Student: How can a small helical binder cover a greasy, aromatic surface while accommodating the charged residues around it? The target is a Streptomyces TetR-like C-terminal domain-containing protein.

Target sequence: AARAEVAKSTIYRWWKSKAPLVMDAYRTVVEHRMPDADTGTVAGDLTAFAAALYGVSAHPLRVLTLRGLMAEAQLDPAFAEPFQVWVESRRAVVLALLARGVDRGELPVDADLEAATDQLFGLFWYRLLVGHRELDPAEVPDHVELLLHGLRAERRP

Starting minibinder: GKLSKKELKKMDEFIGRALKRVLKELFKEDVREELEDDDDFSDEELEELIEELVKELEKIMDKHFKEAREKYKDYPY

Structure prediction before any mutation:
């Protein structure tokens, strides 16, 4: 009886302390939307997006959830398609902001927007999954400039 | 490109499963840490207790995730 009451108390105390963080992580991961800022420049828009993306690193339960999501997608074929659909919804935000940059004349009409999008998310997932280097928001301006420098070329060989 | 209702349901189940896996492991770690110096438990008794507690925690998580799904099913994405 005493062990049963201690066990119940432990579970409820643990859950009560974690519940706000759990529900935050659940909602954040379930929502496929990322910031869709329209600052008037592609650099501003991409910076806002990347800062939000890297900001995940400040939330340990969100990080663990995203790692778990990737692991489930690799191990269970039933989740490969839902995972890809979820990933595509997030990529669409970046593709749209880059397309606005093309429309405004900030990027060449022949810029490889798909490759740029893959480079952005590739760095994110690589660091998130392996954990070898932090997703530091302070690096966002340099990372954005590096990416846009390659896209701003007016000529192709 | 919007997710269909069926795709959203599958994605929700997928996220819930991944999150539950993470939470079970975090819970086990916290219980072990809290009880590591408790002389009332052999190692085998502690692991048996943890397994029982995880089963109860999972029921709690399933209830809350179900309630969250019903509450937010009509909200925009």
């Amino acid at each position: 009886a005493a062990r049963a009451e201690v066990a119940k108390s432990t579970i409820y105390r643990w859950w009560k302390s974690k519940a706000p963080l759990v529900m935050d992580a659940y909602r954040t991961v379930v929502e496929h939307r990322m910031p869709d800022a329209d600052t008037g420049t592609v650099a501003g828009d991409l910076t806002a997006f990347a800062a939000a993306l890297y900001g995940v690193s400040a939330h340990p339960l969100r990080v663990l959830t995203l790692r778990g999501l990737m692991a489930e997608a690799q191990l269970d074929p039933a989740f490969a398609e839902p995972f890809q659909v979820w990933v595509e919804s997030r990529r669409a935000v970046v593709l749209a902001l880059l397309a606005r940059g093309v429309d405004r004349g900030e990027l060449p009409v022949d810029a490889d927007l798909e490759a740029a999008t893959d480079q952005l998310f590739g760095l994110f997932w690589y660091r998130l999954l392996v954990g070898h280097r932090e997703l530091d928001p302070a690096e966002v301006p340099d990372h954005v400039e590096l990416l846009l420098h390659g896209l701003r070329a007016e000529r192709r060989p | 490109g919007k997710l269909s209702k069926k795709e959203l349901k599958k994605m929700d189940e997928f996220i819930g499963r991944a999150l539950k896996r993470v939470l079970k492991e975090l819970f086990k770690e916290d219980v072990r840490e809290e009880l590591e110096d408790d002389d009332d438990f052999s190692d085998e008794e502690l692991e048996e207790l943890i397994e029982e507690l995880v089963k109860e925690l999972e029921k709690i998580m399933d209830k809350h995730f179900k309630e969250a799904r019903e509450k937010y099913k009509d909200y925009p994405y």

Tutor: Every structure and outcome here is computed rather than measured, by predicting the complex and assessing its interface.

Student: Were the binder to carry Y to F at position 77, how would it fare?

Tutor: Likely on par with the start, which remains the running best. This terminal loop residue shifts from target H32 and R33 to V30, E31 and H32. The hydroxyl it loses has no hydrogen bond to the target, which may explain the tolerance.

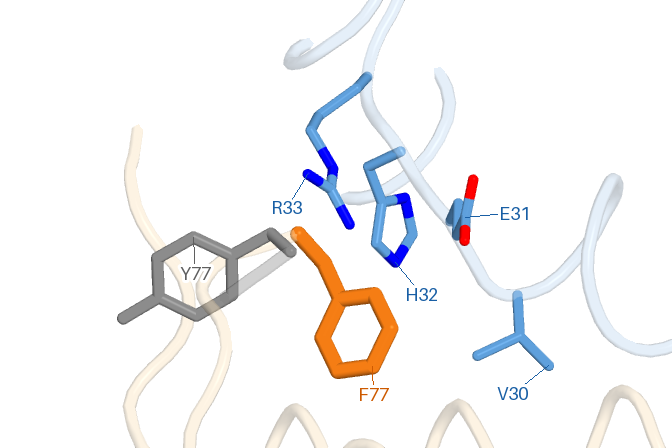
Y to F at position 77 near target V30, E31, H32 and R33, with the old side chain gray, the new orange and target residues blue. The close-ups each come from a single predicted structure, whose polar contacts are dashed; the text follows the consensus of the predictions, so the two can differ.

Student: Would D to L at position 12 loosen the binder's grip?

Tutor: No, its predicted grip tightens greatly, making this the running best. In the first helix, binder D12 hydrogen-bonds to target Y26, whereas leucine rests against target V30. Binder M11, F14 and R17 also gain packing. This hydrophobic patch probably suits a hydrocarbon better than a carboxylate, which is costly to strip of water.

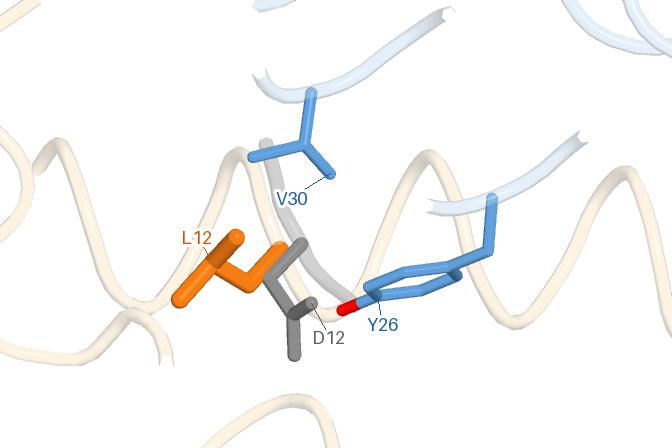
D to L at position 12, beside target Y26 and V30.

Student: Is binding lower or higher after F to A at position 14?

Tutor: Neither; it is predicted to be essentially the same, so F14 stays. This first-helix ring touches target L69, E72, F79, P82 and F83, while alanine reaches only F79. New packing by binder L3 and E7 may compensate.

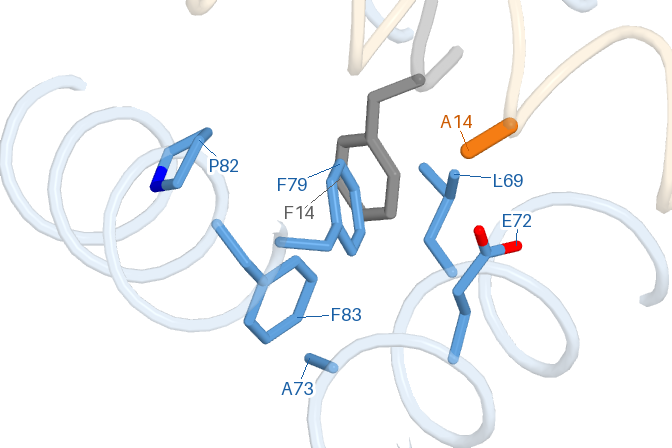
F to A at position 14, among target L69, E72, F79, P82 and F83.

Student: Up, down, or flat: binding after F to A at position 14 with Y to A at position 75?

Tutor: Flat in the prediction, and neither is kept. Position 14 again retains only target F79, and binder loop residue 75 loses its packing and hydrogen bond with target E31. Both rings appear dispensable here.

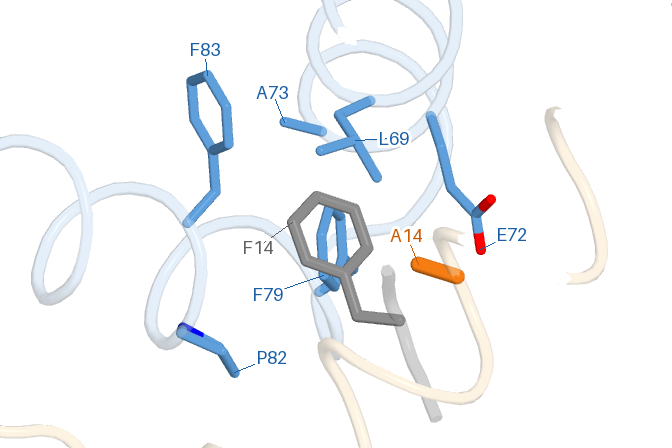
F to A at position 14, facing target L69, F79 and F83.

Student: Claim: F to Y at position 27 with Y to F at position 75 beats the running best. Agree or disagree?

Tutor: Disagree; modelled binding is about equal, and neither carries forward. Either ring at first-helix position 27 lies against target I11 and W14. Binder F75 cannot hydrogen-bond to the backbone of target E31, but still touches that residue and adds V30.

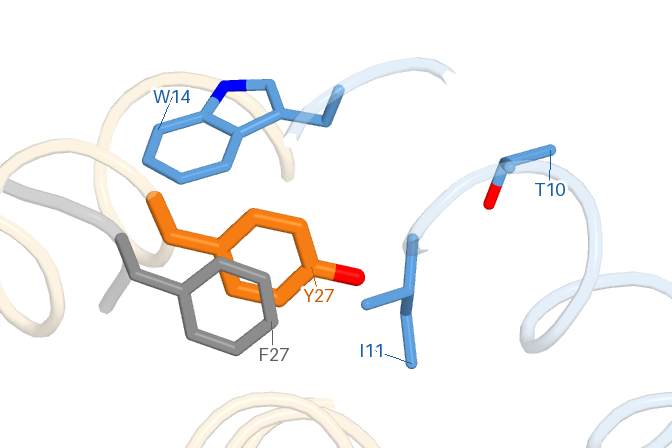
F to Y at position 27, beside target T10, I11 and W14.

Student: How would Y to F at position 77 fare now that the binder carries L12?

Tutor: Likely worse, so tyrosine stays. In this design, binder Y77 hydrogen-bonds to the backbone of target V30. Phenylalanine preserves the packing against V30 and H32 but loses that bond, which plausibly explains why a previously neutral substitution now costs something.

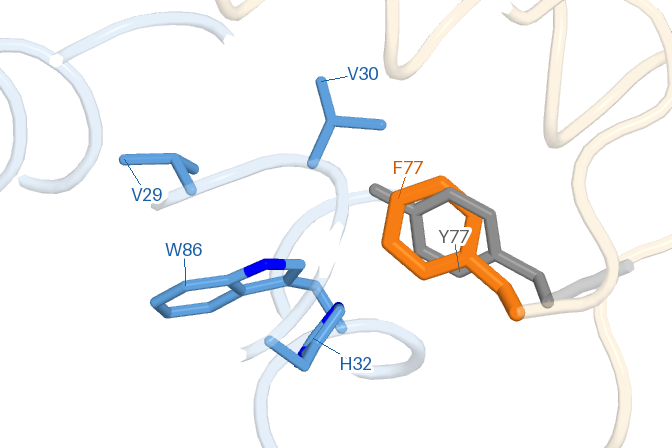
Y to F at position 77, near target V29, V30, H32 and W86.

Student: With E to D at position 48 and E to S at position 52, would the binder lose grip?

Tutor: Yes, its predicted grip loosens, and both are dropped. Neither second-helix position touches the target steadily, before or after. Binder M11 and F14 lose some packing elsewhere, but the contacts do not reveal why.

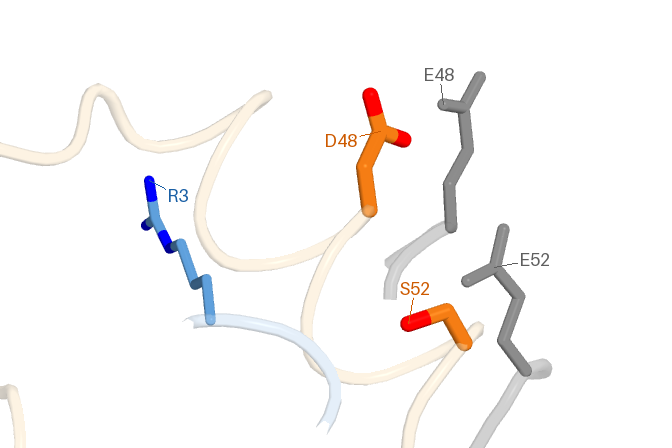
E to D at position 48 and E to S at position 52, with target R3.

Student: Is binding lower or higher after R to Q at position 21?

Tutor: Lower, as computed, so arginine stays. From the first helix it forms a salt bridge with target E72, which the shorter, neutral glutamine only grazes. Losing that charge pair is a likely cause, though the bridge from binder E34 to target R13 also disappears.

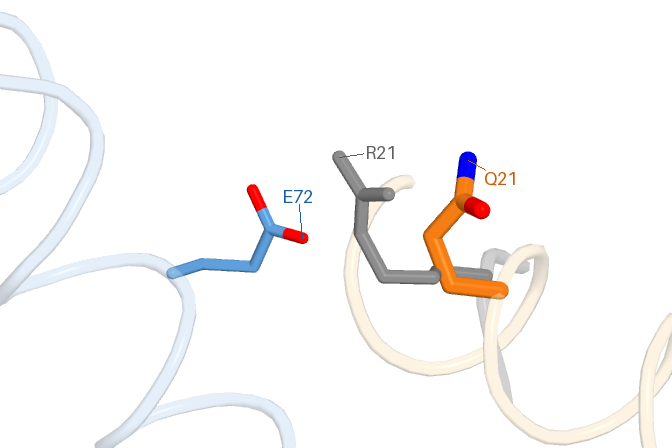
R to Q at position 21, opposite target E72.

Student: Up, down, or flat after L to I at position 12 with E to P at position 52?

Tutor: Predicted binding is far down, and the pair is discarded. Leucine sits against target V30, while isoleucine merely brushes Y26 and V30. Binder position 52 still makes no steady contact, but proline may disrupt the second helix. This step cannot apportion the blame.

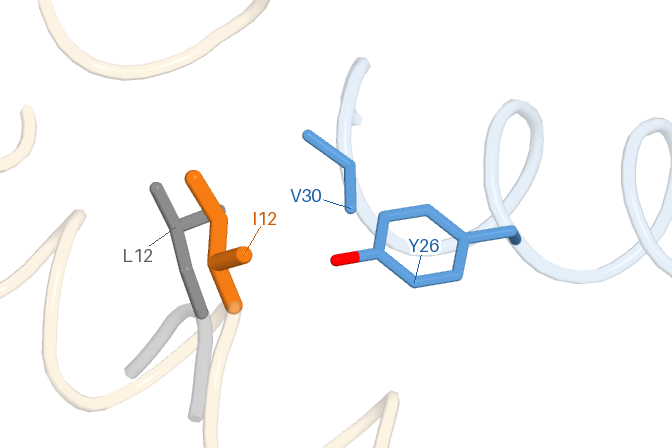
L to I at position 12, beside target Y26 and V30.

Student: Claim: M to F at position 11 with L to A at position 23 binds better than the running best. Agree?

Tutor: Agree, it is predicted to bind better, and both first-helix substitutions carry forward. Binder F11 keeps methionine's contacts with target P82 and W86 but loses V85. Binder L23 nestles against target W14, V22 and L61, whereas alanine just skims the first two. Binder L57 also gains target W15. An aromatic ring may suit proline and tryptophan, or the smaller residue may let the helices settle; neither effect is isolated.

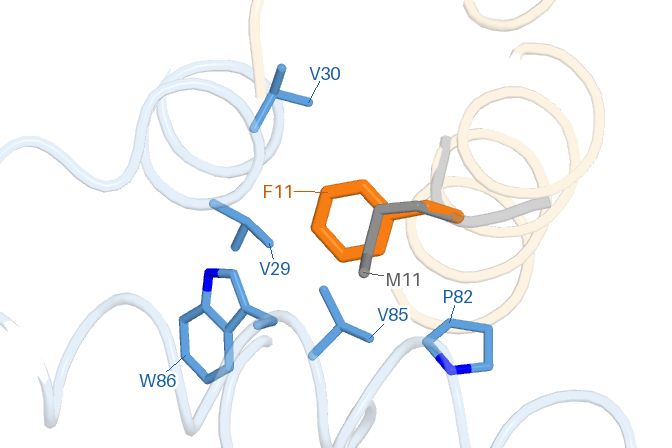
M to F at position 11, near target P82, V85 and W86.

Student: Were this binder to carry L to M at position 3 and F to A at position 14, how would it fare?

Tutor: Likely on par, so neither is adopted. In the binder's opening loop, methionine keeps target V85 and adds P82. Alanine at 14 gives up target L69, E72, A73 and F83, retaining F79.

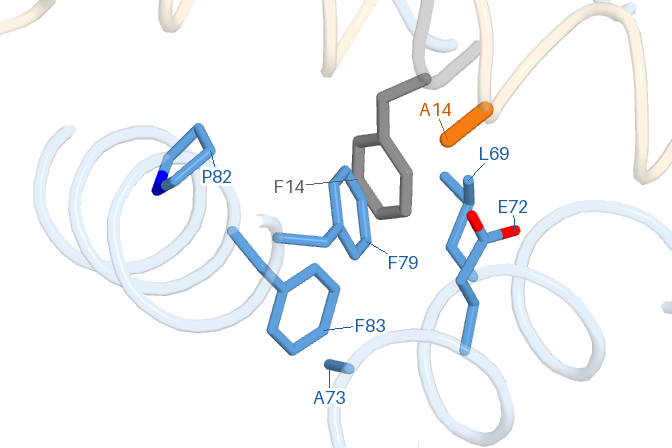
F to A at position 14, with target L69, E72, A73, F79 and F83.

Student: Would F to I at position 14 cost it grip?

Tutor: No, its expected grip stays about the same, and the running best stands. Isoleucine keeps only target E72 and F79 from the ring's broad footprint, while binder K10 gains a salt bridge to target D76.

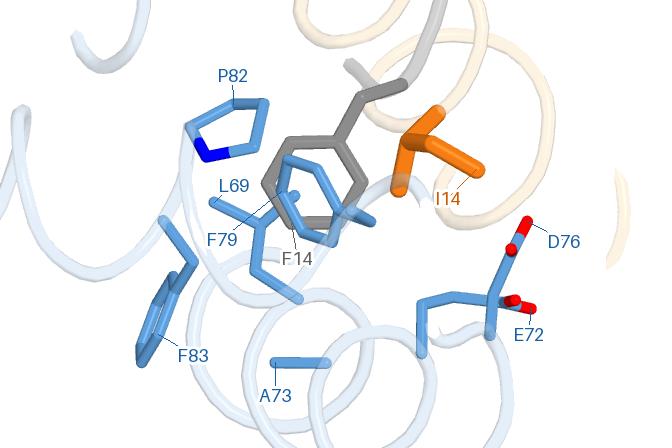
F to I at position 14, near target E72, D76 and F79.

Student: Is binding lower or higher after F to A at position 14 alone, with F11 and A23 in the binder?

Tutor: Neither, by prediction, so F14 remains. Alanine again touches only target F79, and binder F11 trades target P82 for L69. Neighbors seem able to adjust when this ring goes.

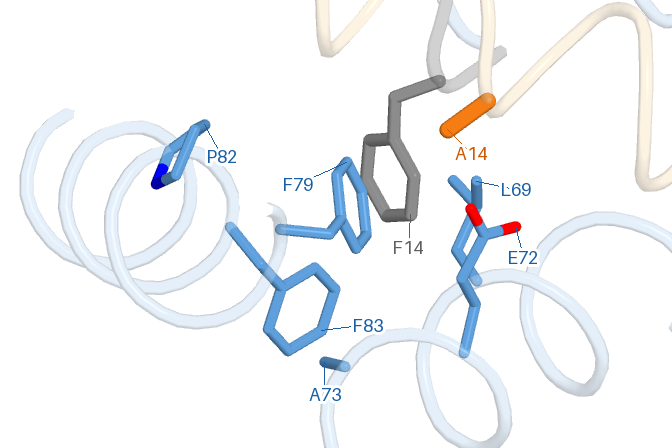
F to A at position 14, amid target L69, F79, P82 and F83.

Student: Up, down, or flat after L to F at position 12 with A to S at position 18?

Tutor: Sharply down in the prediction, so neither is kept. Binder F12 retains target V30 but loses leucine's packing and backbone hydrogen bond with Y26. Farther along the first helix, A18 fits against target G68 and L69, while serine keeps only L69. The ring may be too bulky, the hydroxyl unwelcome in a snug nonpolar spot, or both.

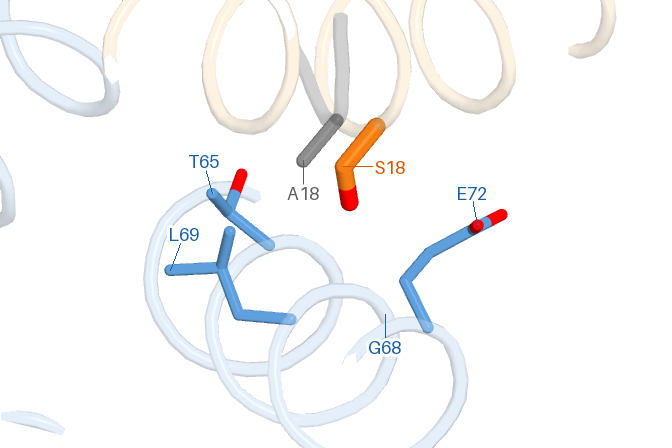
A to S at position 18, facing target T65, G68, L69 and E72.

Student: Claim: E to Q at position 7 improves on the running best. Agree or disagree?

Tutor: Disagree; computed binding is about equal, and glutamate stays. Glutamine replaces a like-charge encounter between the binder's first helix and target E81 with a hydrogen bond. Perhaps water already softens that repulsion, leaving little to gain.

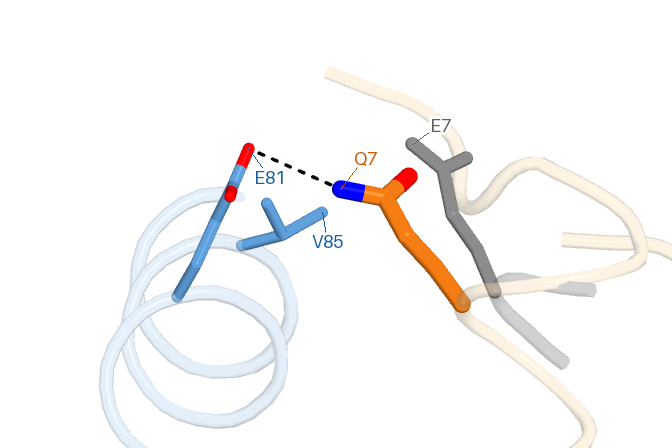
E to Q at position 7, near target E81 and V85.

Student: How would the binder fare with F to L at position 27?

Tutor: Likely on par, leaving the running best unchanged. Leucine meets target I11 and W14 just as phenylalanine and tyrosine do, suggesting that hydrophobic bulk suffices without a ring.

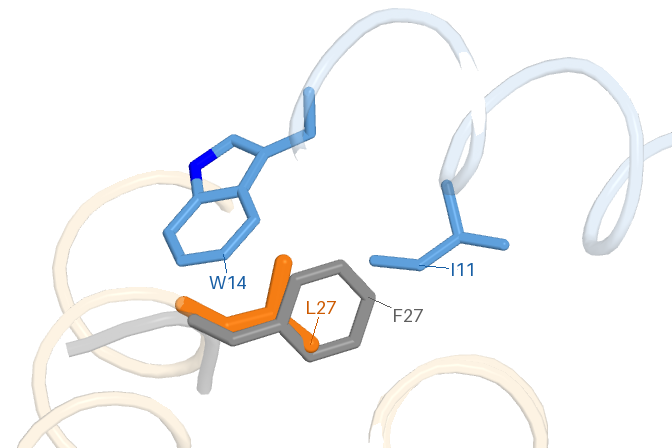
F to L at position 27, beside target I11 and W14.

Student: Which design is best overall?

Tutor: The one carrying D to L at position 12, M to F at position 11 and L to A at position 23. It is predicted to bind far better than the start, with a confidently modelled interface.

Final sequence: GKLSKKELKKFLEFIGRALKRVAKELFKEDVREELEDDDDFSDEELEELIEELVKELEKIMDKHFKEAREKYKDYPY

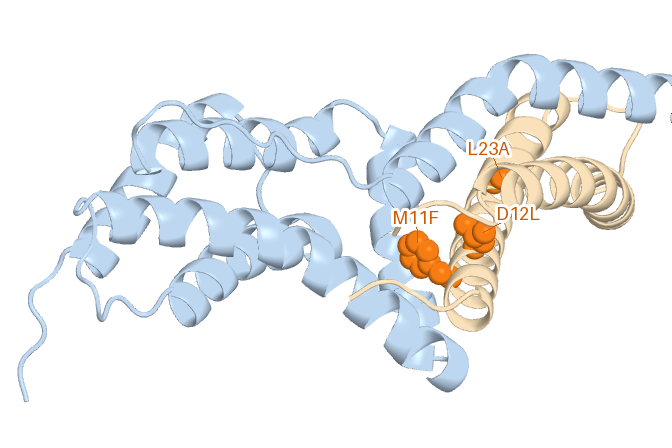
The final complex, with the target pale blue, the binder pale orange and side chains that differ from the start as orange spheres.

Student: What does this target want from a binder?

Tutor: The predictions favor a hydrophobic face edged with complementary charge. The clearest preferences are leucine at binder position 12, against target Y26 and V30, and arginine at 21, paired with target E72. Binder F11 and A23 are favored together, and Y77 is preferred where its hydroxyl reaches the target backbone. The second helix covers target I11, W14 and W15, though its contacting residues go untested.

Binder position 14 tolerates smaller nonpolar side chains despite its many contacts, and 27 accepts leucine or tyrosine. The predictions argue against aspartate at 12 and glutamine at 21. They also disfavor three binder pairs whose members are not tested separately: I12 with P52, F12 with S18, and D48 with S52.